A nanobody against the BRCT domain of Mycobacterium leprae DNA ligase

The starting design was a nanobody that met its target, the BRCT domain of Mycobacterium leprae DNA ligase, through all three CDR loops. All structures and binding effects described here were computed, and none was measured.

Target: SVLPTCEGLTIVVTGSLAGFSRDDAKEAIVARGGKVAGSVSKKIAYVVVGDLPGYKYDKAVELGVPILNEDGFRLLLEQGPPVQQVVD

Starting nanobody: QVQLQESGGGLVQAGGSLRLSCAASGRTSVLSGMGWFRQAPGKEREFVTAIDWSYGYTNYADSVKGRFTISRDNAKNTAYLQMNSLKPEDTAVYYCAGSIFSHVRGPEQYPYWGQGTQVTVSS

Predicted structure:
């Protein structure tokens, strides 16, 4: 089983990811409690941007939706949304 | 696992200029956003500016718009803050910050921080 690191998050994936097919990215998000949407709106938590992302990238910028790259997506899947690091 | 190091702070007369640098090292490929916050004595840390690392979109706090310019050198994993027309109100510790997200303004959205560099603008 996997940790629910995407619980409560609706995510748009746009462009081509090197390490994920479209279906793989969707399955990874859903397996961790998230949802995948096809359109960018203010309800979207994050937009994952691969190569050649097209108009969805521009829409995310317009609406102020946080954008992450593929390596950041892998970190999100593993650890969930980041919090401010605590210095020990 | 991202480390950030600021440089370029100092003392400058009002109307003057300074350029800050922030070098990123470690697992920098996860970064989508890098930017600057500042904190004056007795005040909360506030957003100054950020740049989208891949596409170069910039975002500025209203108080610095037109006077400050953020830029990046992706080959060096370094962001720069050019501060012009400095005012005493710009006096603060300036912190470089990094995030896996771009287009975010809240300090809670930035997991990676430098140690800060003092900028003092005398009247």
């Amino acid at each position: 089983s996997v940790l629910p690191t995407c619980e409560g998050l609706t995510i748009v994936v746009t462009g081509s990811l090197a390490g994920f097919s479209r279906d793989d990215a969707k399955e990874a998000i859903v397996a961790r409690g998230g949802k995948v949407a096809g359109s960018v709106s203010k309800k979207i938590a994050y937009v994952v941007v691969g190569d050649l992302p097209g108009y969805k990238y521009d829409k995310a910028v317009e609406l102020g939706v946080p954008i992450l790259n593929e390596d950041g997506f892998r970190l999100l899947l593993e650890q969930g949304p980041p919090v401010q690091q605590v210095v020990d | 696992q991202v480390q950030l190091q600021e440089s370029g702070g100092g003392l400058v007369q009002a109307g003057g200029s300074l350029r800050l640098s922030c070098a990123a090292s470690g697992r920098t490929s996860v970064l989508s956003g890098m930017g600057w916050f500042r904190q004056a004595p007795g005040k909360e840390r506030e957003f100054v500016t950020a740049i989208d690392w891949s596409y170069g979109y910039t975002n500025y706090a209203d108080s610095v718009k037109g006077r400050f310019t953020i830029s990046r050198d992706n080959a060096k994993n370094t962001a720069y803050l050019q501060m012009n027309s400095l005012k005493p109100e710009d006096t603060a510790v300036y912190y470089c910050a990094g995030s896996i997200f771009s287009h975010v303004r809240g300090p809670e959205q930035y997991p990676y921080w430098g140690q800060g560099t003092q900028v003092t603008v005398s009247s």

Residues are numbered sequentially along each chain, without an antibody scheme. CDR1 hydrogen-bonded to the target's Asn69 and Asp71, CDR2 lay against its helical Tyr57, and CDR3 covered the loop around Pro66 and Ile67 and reached Pro82 and Gln85. Each mutant was compared with the parent sequence, the best design up to that point. All swaps were in the nanobody.

The first mutant combined tyrosine 55 to phenylalanine, phenylalanine 101 to tyrosine and tyrosine 112 to phenylalanine. Tyr55 had touched the target's Val49 and Tyr57, Phe101 its Tyr46, Pro66, Leu68 and Pro82, and Tyr112 its Gln85. Predicted affinity fell sharply, and no reliable binding mode emerged. A hydroxyl may suit the greasy pocket around Phe101 poorly, but no single swap could be blamed.

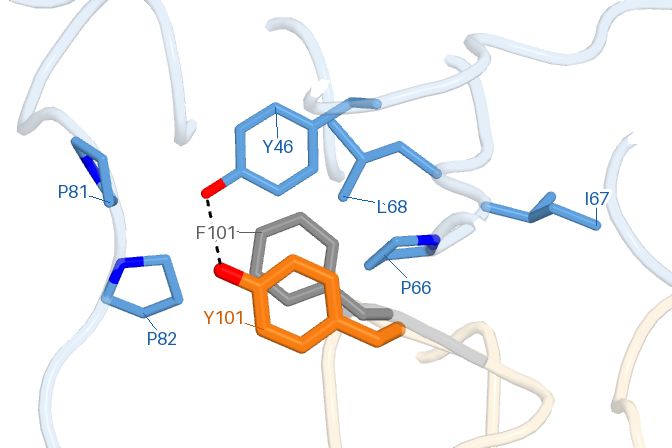
Phenylalanine 101 to tyrosine near Tyr46, Pro66, Leu68 and Pro82, with the old side chain gray, the new one orange and target residues blue. Each close-up shows one of several predicted models, with close polar atoms joined by dashes; the text counts only contacts that most of the models share.

Valine 30 to arginine replaced a CDR1 residue resting on the target's Asp71. It came out behind in the prediction, with its placement uncertain. An acidic neighbor was evidently not enough to recommend arginine.

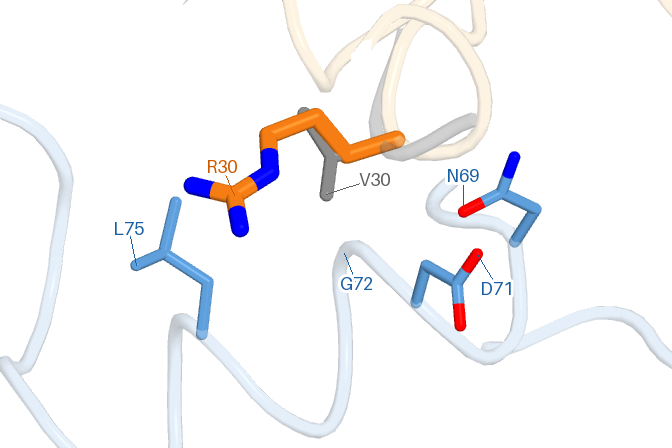
Valine 30 to arginine near target Asp71 and Leu75.

Valine 30 to isoleucine, at the same Asp71 contact, was predicted to be tolerated. Isoleucine kept that contact, probably because it resembles valine, and the nanobody's His103 gained a hydrogen bond to target Tyr57. With no clear gain, valine stayed.

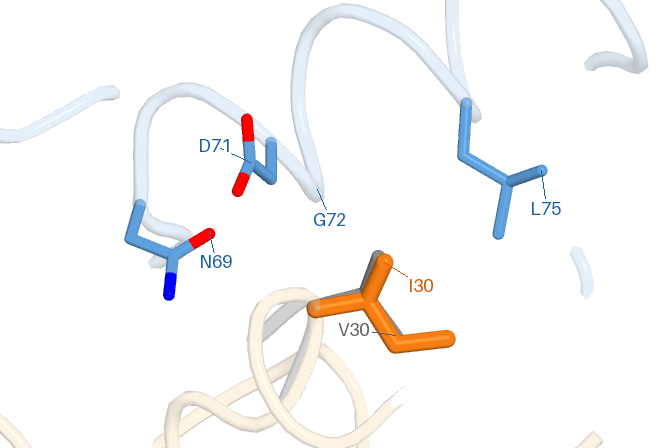
Valine 30 to isoleucine beside target Asp71 and Leu75.

Serine 102 to isoleucine altered a CDR3 residue whose backbone hydrogen-bonded to that of target Ile67. The swap was predicted to be damaging, and the complex could not be modelled with confidence.

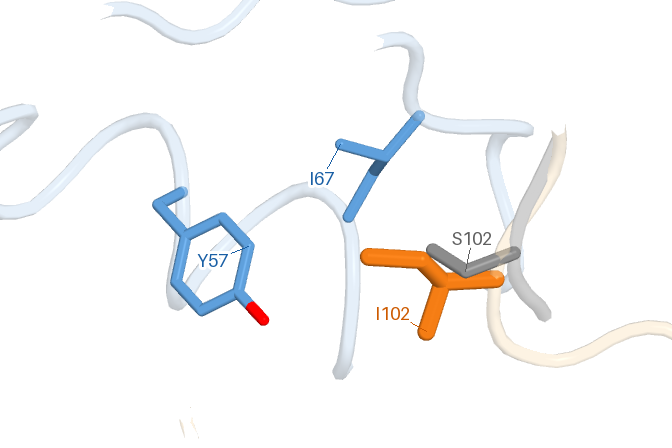
Serine 102 to isoleucine near target Tyr57 and Ile67.

Serine 102 to asparagine put a polar group at the same backbone pairing. This mutant came out far behind in the prediction, again without a dependable pose. Both replacements were larger than serine, suggesting little room where the backbones meet.

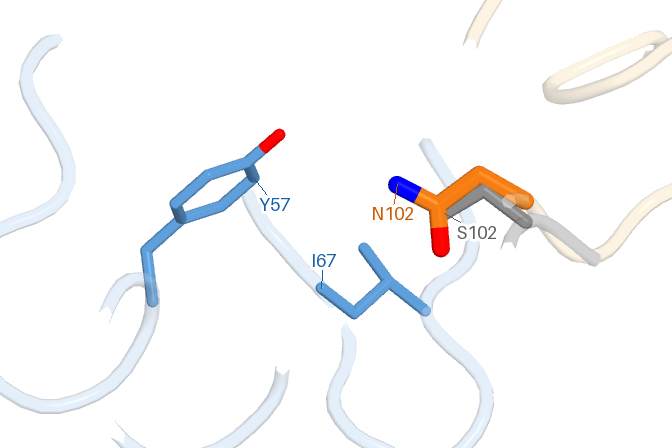
Serine 102 to asparagine near target Tyr57 and Ile67.

Tyrosine 112 to lysine removed a CDR3 ring lying against target Gln85. Predicted affinity fell and the docking became uncertain. The ring may have supported both that contact and the loop's shape.

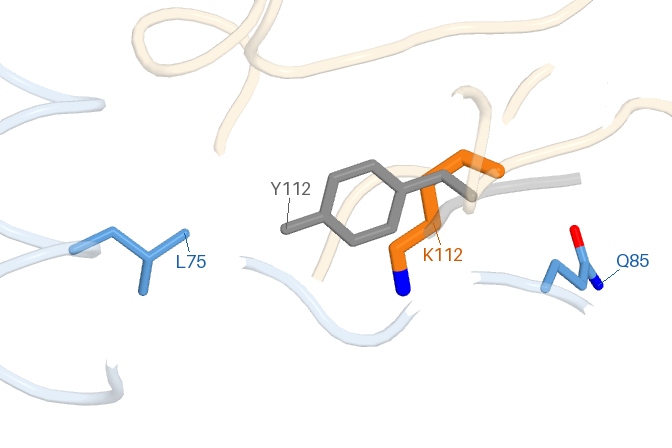
Tyrosine 112 to lysine with target Leu75 and Gln85.

Arginine 27 to asparagine changed a CDR1 residue that only grazed target Leu75. The prediction hardly moved. Asparagine made no lasting contact, so the position seemed peripheral, and the swap was not kept.

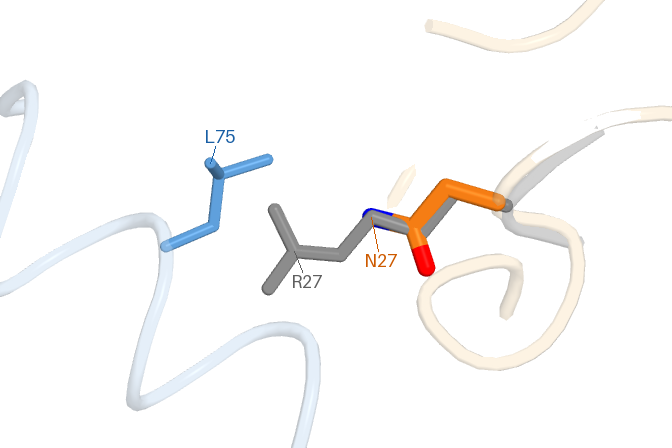
Arginine 27 to asparagine near target Leu75.

Serine 29 to threonine involved a residue that hydrogen-bonded to target Asp71 and, through its backbone, to Asn69. It was neutral in the prediction. Threonine retained a hydroxyl and both bonds and leaned on Asp71, while the nanobody's Val30 reached Leu75. These additions brought no clear benefit, and serine remained.

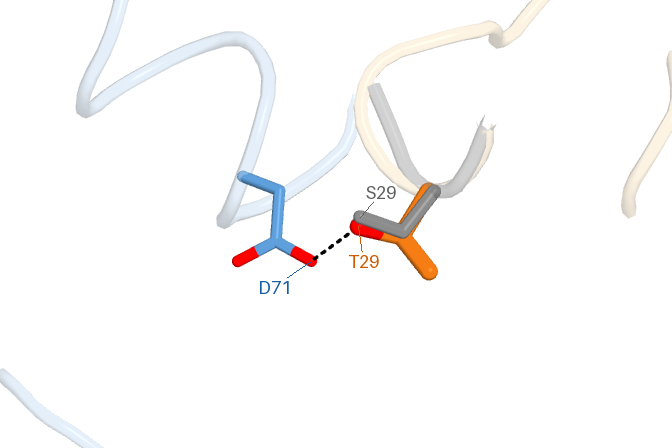
Serine 29 to threonine beside target Asp71.

Tyrosine 110 to glutamine changed a CDR3 residue with no persistent target contact. The mutant came out behind in the prediction and had no well-defined pose. Contacts did not explain this, although the ring might have braced CDR3 internally.

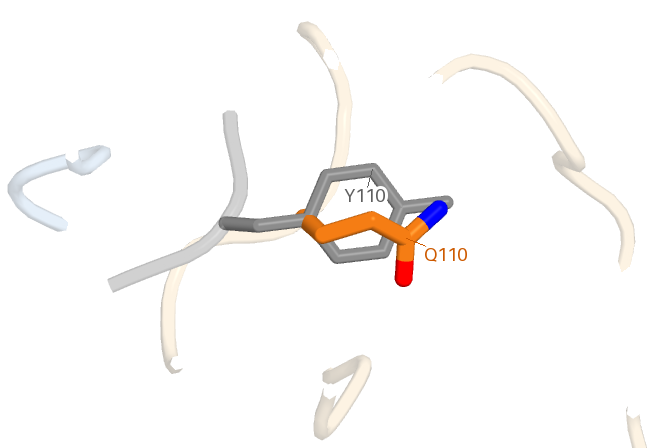
Tyrosine 110 to glutamine, with no target residue close enough to draw.

Proline 111 to methionine replaced a CDR3 residue that touched target Pro82 and shared a backbone hydrogen bond with Gln85. The swap was predicted to be advantageous and entered the parent sequence. Methionine kept Pro82 but lost the bond. Elsewhere, the nanobody's Ser29 settled against Asp71 and its His103 bonded to target Tyr57. A flexible, nonpolar side chain may have fitted Pro82 better.

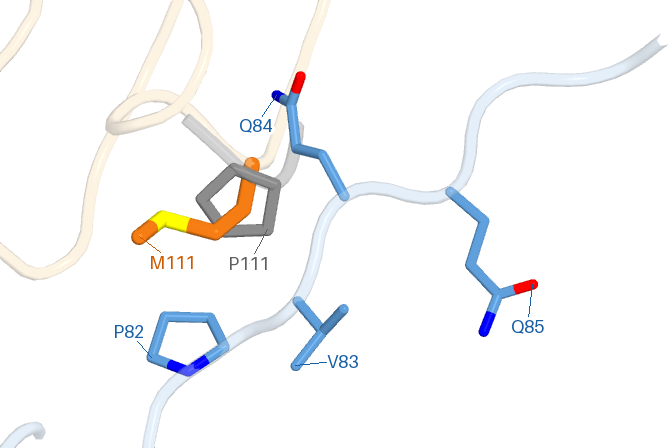
Proline 111 to methionine alongside target Pro82, Gln84 and Gln85.

The next mutant carried leucine 31 to glycine, aspartate 52 to asparagine and glutamine 109 to asparagine. Leu31 had a backbone hydrogen bond to target Asn69, Asp52 bonded to target Tyr57, and Gln109 brushed Pro66. Together they were predicted to be very damaging, leaving no trustworthy pose. A looser CDR1 or a weaker bond to Tyr57 could have contributed, but the effects could not be separated.

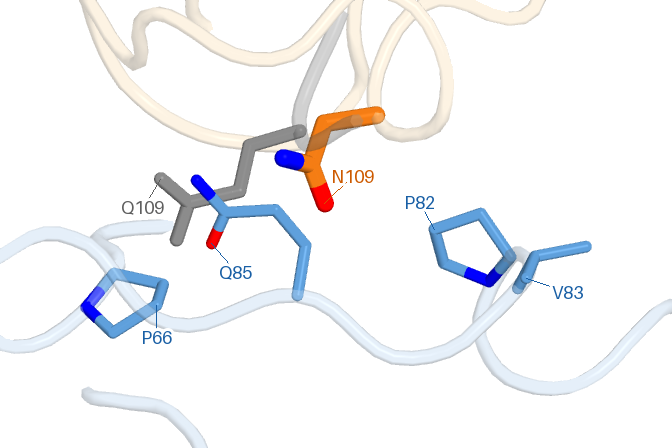
Glutamine 109 to asparagine near target Pro66, Pro82 and Gln85.

Methionine 111 to asparagine revisited the contact with target Pro82. Predicted affinity fell, even though asparagine touched Pro82 and restored the backbone bond to Gln85. Nonpolar packing here apparently mattered more than that bond.

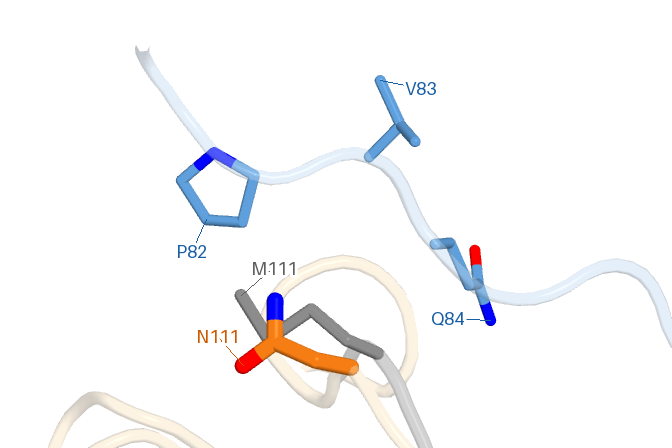
Methionine 111 to asparagine beside target Pro82 and Gln84.

Histidine 103 to asparagine changed a CDR3 residue that bonded to target Tyr57 and lay against Val61 and Ile67. It came out ahead in the prediction and was carried forward. Asparagine hydrogen-bonded to the backbone of Ala60 and Val65 and touched Gly64. The nanobody's Tyr57 gained contact with Val61, while its Ser29 eased off Asp71. The small amide probably suited the exposed backbone where the target's helix turns into a loop.

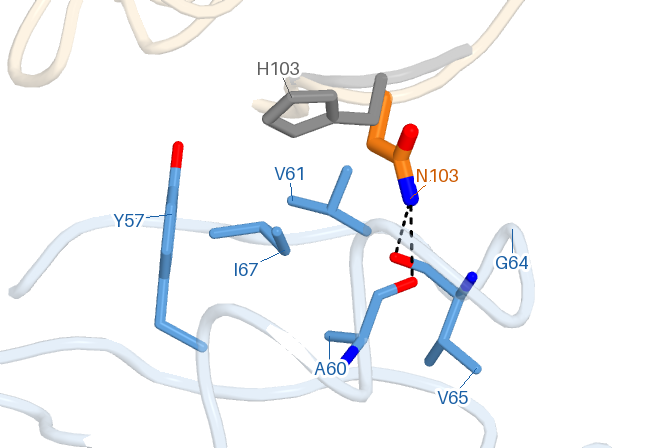
Histidine 103 to asparagine among target Ala60, Val61, Gly64 and Val65.

Asparagine 103 to isoleucine exchanged the amide bonded to Ala60 and Val65 for a hydrocarbon of similar size. Predicted affinity dropped steeply. Isoleucine held no stable contact, and the neighboring Val104 lost target Pro66. New contacts elsewhere, including a salt bridge from the nanobody's Arg27 to Glu78, did not compensate, which supported the importance of the amide's hydrogen bonds.

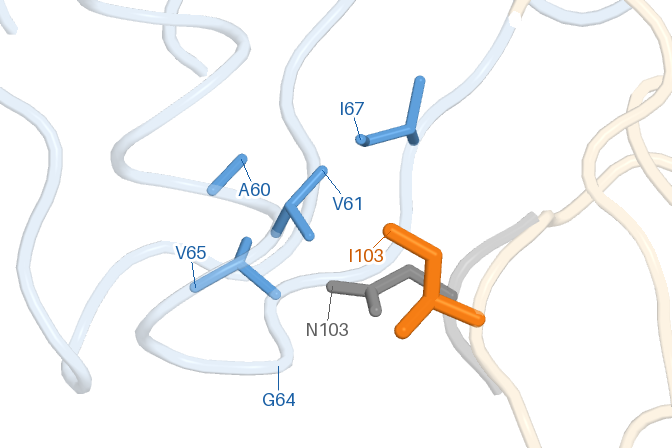
Asparagine 103 to isoleucine near target Ala60, Gly64 and Val65.

Serine 32 to asparagine lengthened a CDR1 side chain that bonded to the backbone of target Asn69. Predicted affinity rose, and the swap joined the parent sequence. Asparagine bonded to the backbone of Ile67 instead and rested on Asn69, while the nanobody's Ile100 gained Leu68 and its Ser29 regained packing with Asp71. The extra reach likely seated the nanobody more closely on this loop.

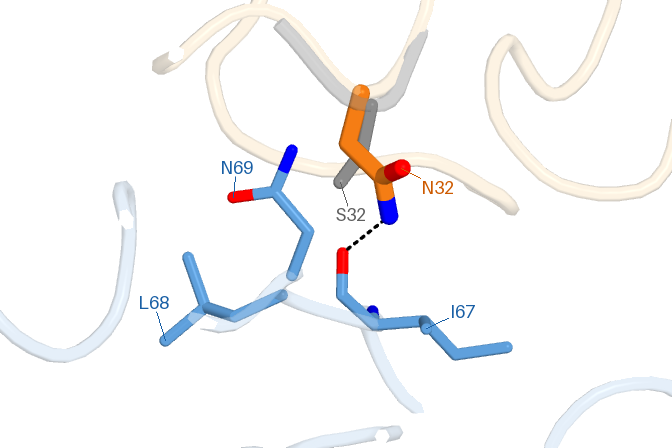
Serine 32 to asparagine along target Ile67, Leu68 and Asn69.

Another mutant joined valine 30 to histidine, tyrosine 55 to arginine and tyrosine 57 to arginine. Val30 had touched target Asp71. In this parent, Tyr55 lay on Val49, Pro53 and Tyr57 of the target and bonded to the Gly50 backbone, while the nanobody's Tyr57 met its target namesake. The combination was predicted to be advantageous and was kept. His30 touched Asp71 and Leu75, Arg55 kept Pro53 and Tyr57, and Arg57 lay on Val61, although Leu31 lost its backbone bond to Asn69. Positive charge might complement this acidic target, but no salt bridge appeared, and no single swap could be credited.

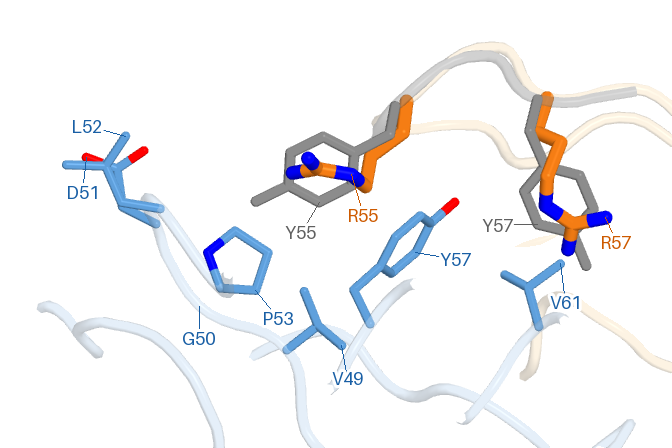
Tyrosine 55 to arginine and tyrosine 57 to arginine near target Pro53, Tyr57 and Val61.

That mutant was the best overall, with a confidently modelled interface and a predicted affinity far above the start. It carried His30, Asn32, Arg55, Arg57, Asn103 and Met111.

Final nanobody: QVQLQESGGGLVQAGGSLRLSCAASGRTSHLNGMGWFRQAPGKEREFVTAIDWSRGRTNYADSVKGRFTISRDNAKNTAYLQMNSLKPEDTAVYYCAGSIFSNVRGPEQYMYWGQGTQVTVSS

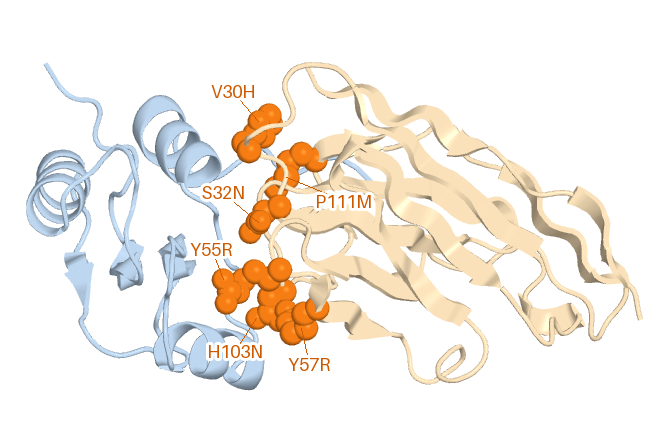
The final complex, with the target pale blue, the nanobody pale orange and side chains that differ from the start as orange spheres.

Overall, the predictions favored short polar side chains that read the target's exposed backbone: asparagine at nanobody position 103 for Ala60 and Val65, asparagine at 32 for Ile67, and a small serine at 102, where the backbones pair. They also favored methionine at 111 against Pro82. Ile100 and Phe101 covered the nonpolar patch around Leu68 and Pro82, and Asp52 bonded to target Tyr57, though none was varied alone. Position 29 accepted either serine or threonine for Asp71, and His30, Arg55 and Arg57 were supported only as a set. The predictions argued against larger residues at 102, isoleucine at 103, asparagine at 111, arginine at 30, and trading the rings at 110 and 112 for flexible polar side chains.